User: The target is a DNA-formamidopyrimidine glycosylase family protein from Erysipelotrichales, with this sequence: MPELPEVETVRRTLKNFILDRPILGIDVYYNRIIQGDVSQFIETFTGEVFCDIDRVGKYLIFKCQHHAFVSHLRMEGKFHIVDCDEPVTKHTHVVFHMDHHQDLRYIDTRKFGRMEMVDLHDYRHQLPLKKLGPEPFDITSETLYKRLHHCSLPIKTALLDQSIMCGIGNIYANEICFYMHIDPRTRASRLSKKEWMN

The starting design is an 83-residue minibinder: MTREEIIEKAREYAEEFVEVVRDSGSLDGLGLSDEDIEKLKEIFVAIVLEEKGDEPVDDYMDEVLDDEEEYDKFMKELKEELK

Structure prediction before any mutation:
């Protein structure tokens, strides 16, 4: 399951392989992956060139010369770069045909992932990314309180628990405890709402 | 959002959620009739409204579909309520 560090790894890996490559065509086998008009998505991005991949939260932002789309992998979404002659598998839902007879293929066994066109220069202030807000402190504090105030685990252990899913790694969990002046062994349930919001 | 707007959004999410879950194969082998599918949508709405209260529901699918444990828990609850 792609966690925030895994999404960052996907971003870096894909960027190395798709930068400056044209989208020669797009096939969509499961339309619900594309939020909005599938034909418009295909028309908009056919002929574009991949210029960059950024990340906000767990969203990947594929930036092209004139347009951009975001991709959220959910639980099982992944990208493969393969030769176009490779058979399309059952769970392949979107295929971007690139140069050198290679495809960028989106695979998702559960079909929960989504792709959506966004404004190339203002995507941070539009849905779906608008509601993410300033990461990580403001969202993290309120979300952590709601999820953890009944948790009896040590706070560092609770912050690393997969159930808090804000992409918190060991280094970041330590920084939270340091900034808040909290012993990482303190039980999460012992912190007041005020302490969580600081 | 008004209460009516919250309910309408929950129904929109129920339609999409059930179709996505069906397409994922999560309902395969359960022998569900069309009536059962409509009941699942109603159960979805009830669960979402109970959990969200007066808050907007537009992120609920993101919460459930982004975490395998939450998805399994939610699907278990749906299946129990169907019975």
């Amino acid at each position: 399951m792609p966690e925030l560090p895994e999404v960052e790894t996907v971003r870096r890996t894909l960027k190395n392989f798709i930068l400056d490559r044209p989208i020669l065509g797009i096939d969509v086998y499961y339309n619900r992956i594309i939020q909005g008009d599938v034909s418009q998505f295909i028309e908009t991005f056919t002929g574009e060139v991949f210029c960059d991949i950024d990340r906000v939260g767990k969203y990947l932002i594929f930036k092209c010369q004139h347009h951009a789309f975001v991709s959220h992998l959910r639980m099982e979404g992944k990208f493969h770069i393969v030769d176009c002659d490779e058979p399309v598998t059952k769970h392949t839902h979107v295929v971007f045909h690139m140069d050198h007879h290679q495809d960028l293929r989106y695979i998702d066994t559960r079909k929960f992932g989504r792709m959506e066109m966004v404004d190339l220069h203002d995507y941070r202030h539009q849905l779906p990314l608008k509601k993410l807000g300033p990461e990580p402190f403001d969202i993290t504090s309120e979300t952590l309180y709601k999820r953890l105030h009944h948790c009896s685990l040590p706070i560092k252990t609770a912050l690393l628990d997969q159930s808090i899913m804000c992409g918190i790694g060991n280094i970041y969990a330590n920084e939270i405890c340091f900034y808040m002046h909290i012993d990482p062994r303190t039980r999460a349930s012992r912190l007041s709402k005020k302490e969580w919001m600081n | 959002m008004t209460r009516e707007e919250i309910i309408e959004k929950a129904r929109e999410y129920a339609e999409e959620f059930v179709e996505v879950v069906r397409d994922s194969g999560s309902l395969d082998g359960l022998g569900l009739s069309d009536e059962d599918i409509e009941k699942l949508k109603e159960i979805f709405v009830a669960i979402v409204l109970e959990e969200k209260g007066d808050e907007p529901v537009d992120d609920y699918m993101d919460e459930v579909l982004d975490d395998e444990e939450e998805y399994d828990k939610f699907m278990k609850e749906l299946k129990e309520e169907l019975k």

What is the site like?

Model: It is mostly loops, where the target's basic R74, R110 and K111 mix with Y30, M75 and F112. Its helices contribute R32 and K131, and a strand adds R114. All structures and outcomes here are computed, not measured.

User: Would L65F+Y71L, in binder helices 3 and 4, be a gain or a loss for binding?

Model: The starting design has no reliable pose, so its contacts are unknown. The prediction is a loss, and the variant cannot be placed reliably either.

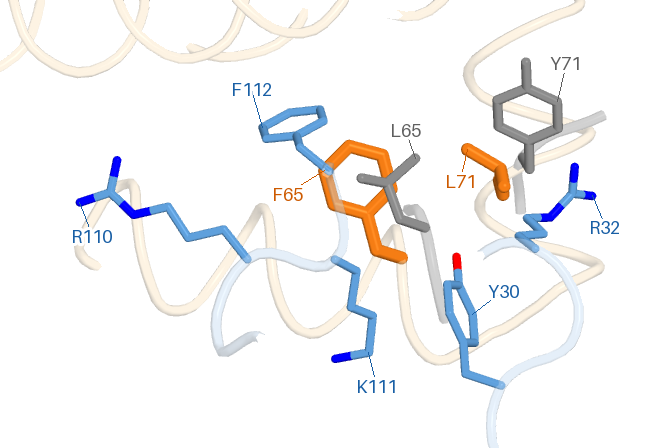
L65F+Y71L near target Y30, R110 and F112, with old side chains gray, new ones orange and target residues blue. In every panel, a dashed line is a polar contact in that particular model; a bond that most other predictions lack is treated as absent in the text.

User: How would D59N+L65K, both in helix 3, change the interaction?

Model: It is predicted to weaken it. The pair adds positive charge, which may suit a basic site poorly, but there is no dependable pose to confirm that.

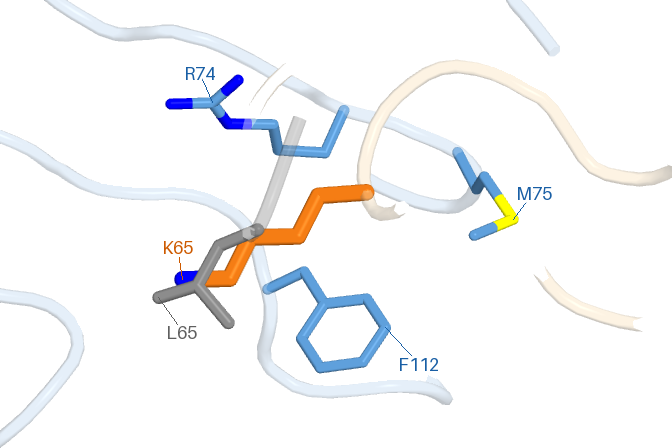
L65K with target R74, M75 and F112.

User: Tell me whether D59E+V64S, also in helix 3, gains or loses affinity.

Model: It loses predicted affinity. An acid lengthens and a nonpolar side chain turns polar, but the placement remains too uncertain to explain the result.

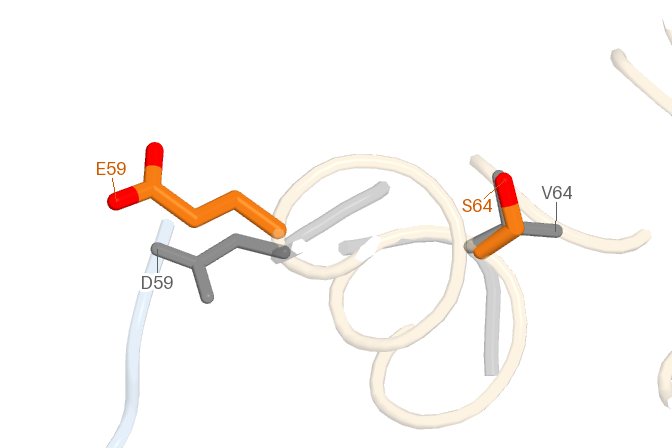
D59E+V64S, with no target residue close enough to draw.

User: Would S24W+E68S, in helices 1 and 4, be a gain or a loss?

Model: A predicted loss. With the pose still unresolved, neither the added bulk nor the missing acid can be singled out.

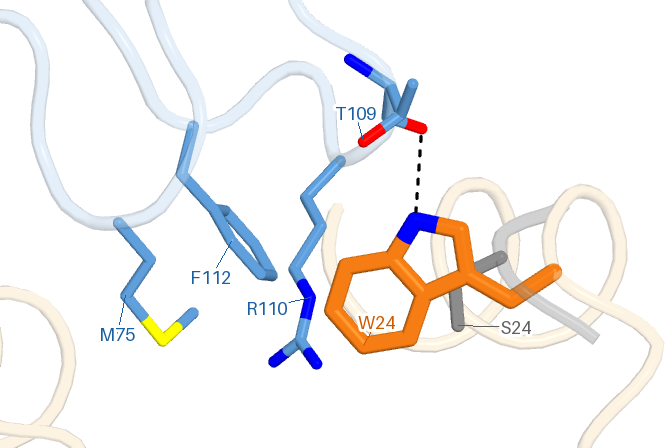
S24W with target M75, T109, R110 and F112.

User: How would V20Y+S24N, both in helix 1, affect binding?

Model: It is expected to weaken it. Both side chains grow, but no trustworthy contacts show whether that matters. The starting design remains the parent.

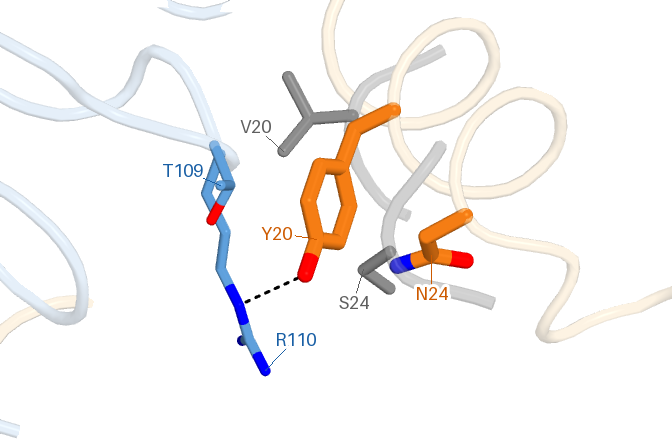
V20Y+S24N with target T109 and R110.

User: Does E63D+L82F, in helices 3 and 4, gain or lose affinity?

Model: It gains predicted affinity and becomes the parent. The binder now has a credible pose, yet neither new residue keeps contact with the target. The benefit may come through the binder's own fold, and it cannot be assigned to either change alone.

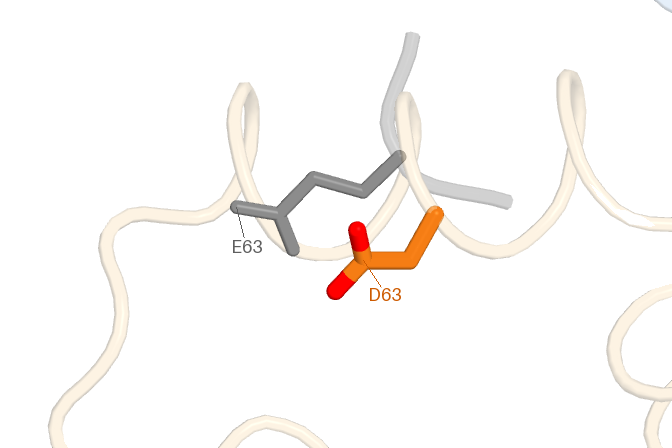
E63D, with no target residue within drawing range.

User: In this parent, binder S24 only grazes target T109, R110 and K111. Would S24N alone be a gain or a loss?

Model: A large predicted gain, and it is carried forward. N24 hydrogen-bonds to the backbone of target R110 and rests against R110 and K111, while binder V21 now meets target F112. The longer amide probably reaches a backbone that serine cannot. The earlier loss with V20Y+S24N may therefore reflect the tyrosine or the different parent.

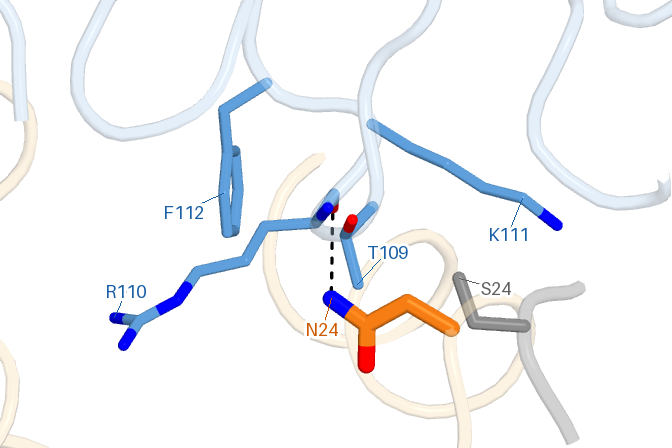
S24N with target T109, R110, K111 and F112.

User: Binder E12, in helix 1, has no lasting target contact. How would E12Q change the interaction?

Model: It likely wouldn't, according to the prediction. Q12 also stays clear of the target, so this charge seems unimportant. The parent keeps E12.

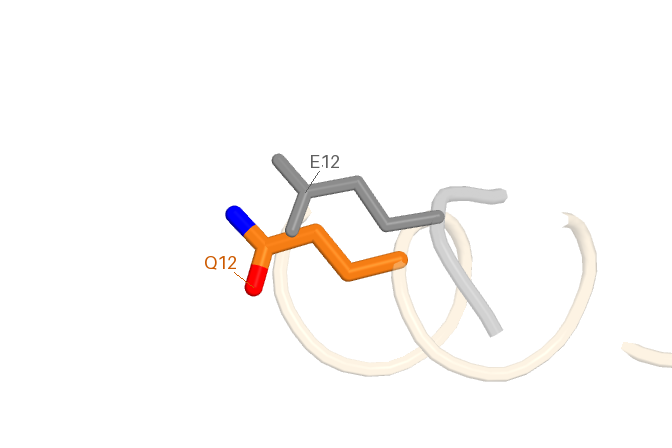
E12Q, with no target residue near enough to show.

User: Binder D23, in helix 1, lies against target Y30 and hydrogen-bonds to it, and also makes a backbone hydrogen bond with target K111. Tell me whether D23Y gains or loses affinity.

Model: It loses a great deal of predicted affinity, and the pose becomes uncertain. A bulky, neutral ring probably cannot reproduce the short acid's bonding in these basic surroundings.

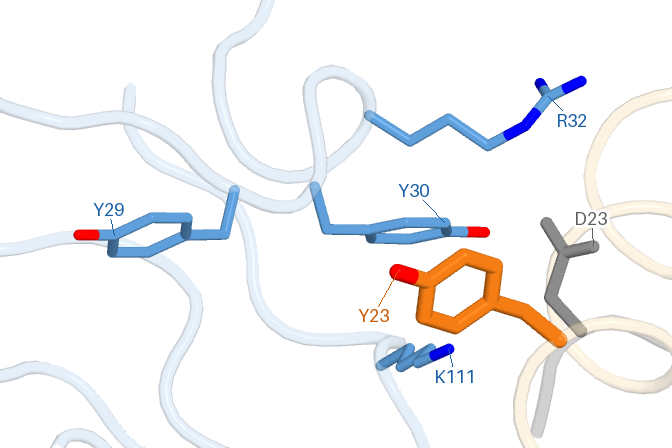
D23Y overlaid on the parent's pose, with target Y30, R32 and K111.

User: In helix 4, binder E68 forms a salt bridge with target R110, touches M1 and sits near the like-charged E76. Binder Y71 nestles against target M75, R110 and F112. Is E68D+Y71W a gain or a loss?

Model: A large predicted loss, leaving no reliable placement. The shorter acid may miss the arginine, or the larger ring may crowd its neighbours; the pair does not separate these possibilities.

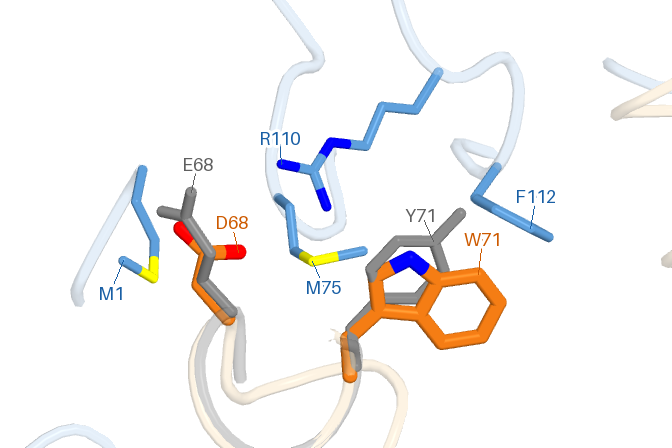
E68D+Y71W overlaid on the parent's pose, with target M1, M75, R110 and F112.

User: Binder E19, in helix 1, leans on target R32. What would E19W do to the interaction?

Model: It is predicted to weaken it sharply. W19 still touches R32, but binder D23 trades its contacts with target Y30 and its backbone hydrogen bond with target K111 for a salt bridge to K111. The large ring plausibly shifts D23 into a less useful arrangement.

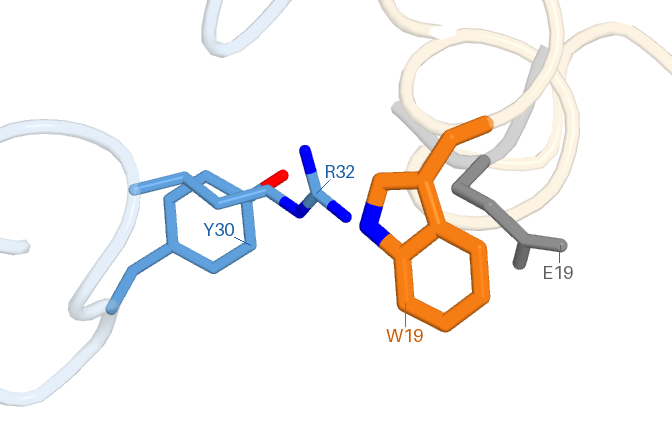
E19W with target Y30 and R32.

User: Binder V20 sits against target K111 and F112, and binder Y71 against target M75, R110 and F112. Does V20I+Y71L gain or lose affinity?

Model: Predicted affinity falls steeply, and the pose is no longer dependable. Both changes reshape the surface meeting F112, suggesting that fit matters beyond hydrophobicity, though either could be responsible.

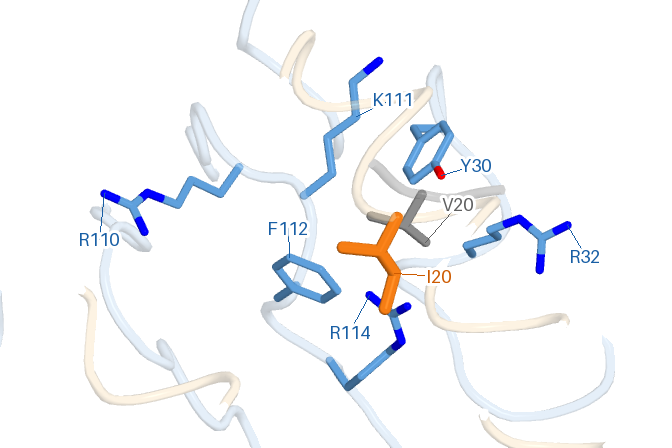
V20I overlaid on the parent's pose, with target K111, F112 and R114.

User: Binder D67, in the loop before helix 4, just brushes target M75. Would D67Q be a gain or a loss?

Model: Neither one, as modelled, so the parent stays. Q67 only skims target M1 and M75, which fits a peripheral position whose charge contributes little.

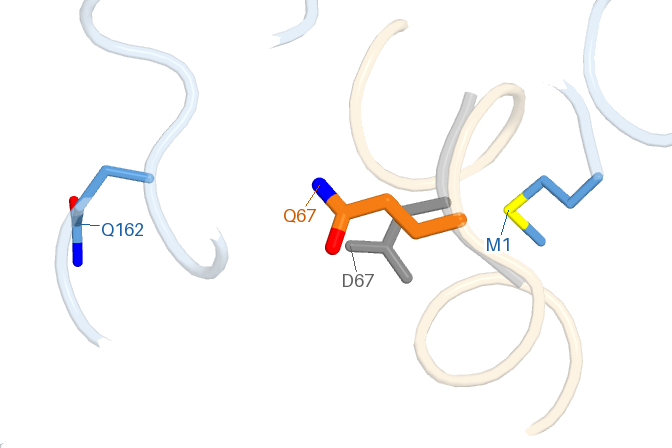
D67Q with target M1 and Q162.

User: Binder D66, in helix 3, forms a salt bridge with target R74, while binder Y71 contacts target M75, R110 and F112. How would D66Y+Y71F change the interaction?

Model: It is expected to weaken it greatly, and no convincing pose remains. Removing the acid is a plausible cause, but the lost hydroxyl at position 71 could also matter.

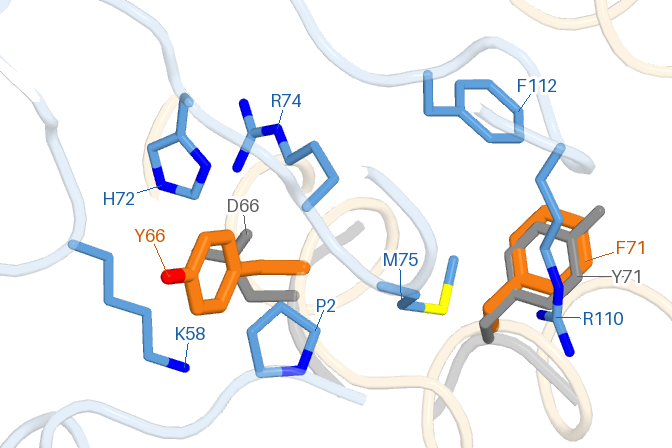
D66Y+Y71F overlaid on the parent's pose, with target R74, M75, R110 and F112.

User: Tell me whether D66G, changing only that partner of target R74, gains or loses affinity.

Model: It loses heavily in predicted affinity. G66 makes only glancing contact with target M1 and M75, and binder V21 leaves target F112. Both replacements of D66 remove the charge, pointing to the salt bridge, although glycine may also loosen the helix.

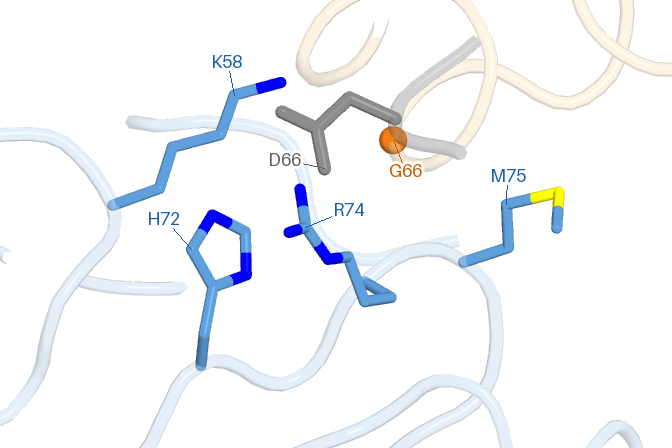
D66G with target K58, H72, R74 and M75.

User: Binder F44, in helix 2, makes no consistent contact with the target. Would F44A be a gain or a loss?

Model: A predicted gain, and it is kept. A44 does not engage the target either, but binder E68 now rests on target M75 and is no longer close to target E76. The smaller side chain may let the helices settle differently, easing that repulsion indirectly.

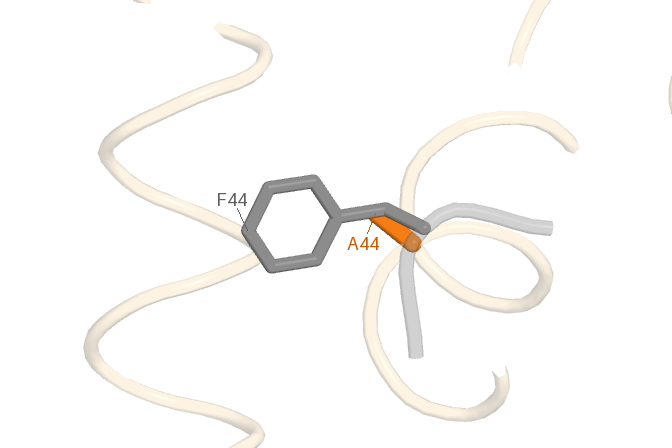
F44A, with no target residue close enough to appear.

User: Which design is best overall?

Model: The one carrying S24N+F44A+E63D+L82F, which has a confidently modelled interface and is predicted to bind far better than the start: MTREEIIEKAREYAEEFVEVVRDNGSLDGLGLSDEDIEKLKEIAVAIVLEEKGDEPVDDYMDDVLDDEEEYDKFMKELKEEFK

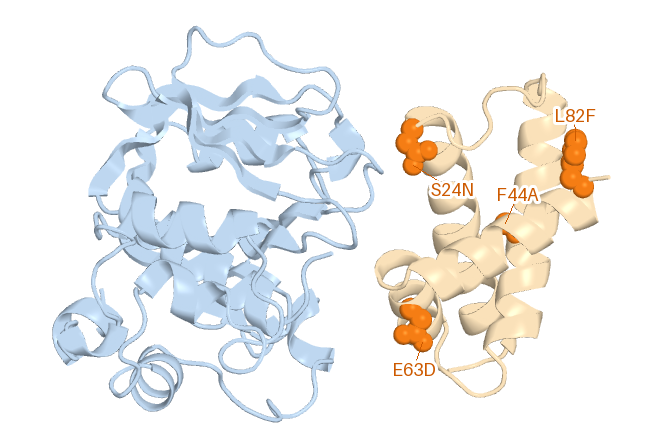
The final complex, with the target pale blue, the binder pale orange and side chains differing from the start as orange spheres.

User: What does this target want from a binder?

Model: The predictions favor a snug nonpolar patch around target F112, formed by binder F17, V20, V21, L65 and Y71. Beside it, they favor compact hydrogen-bonding groups: binder N24 for the target's R110 backbone, and binder D23 for target Y30 and K111, with a salt bridge to R32.

Acids match the other basic residues. Binder E16 pairs with target R114, D58 with K131, D62 with R74 and K131, D66 with R74, and E68 with R110, though among these only D66 is changed on its own.

The predictions argue against large aromatics at binder positions 19 and 23, and against removing the acid at 66. They also lean toward keeping V20, L65, E68 and Y71, with the caution that every replacement there comes paired with another change.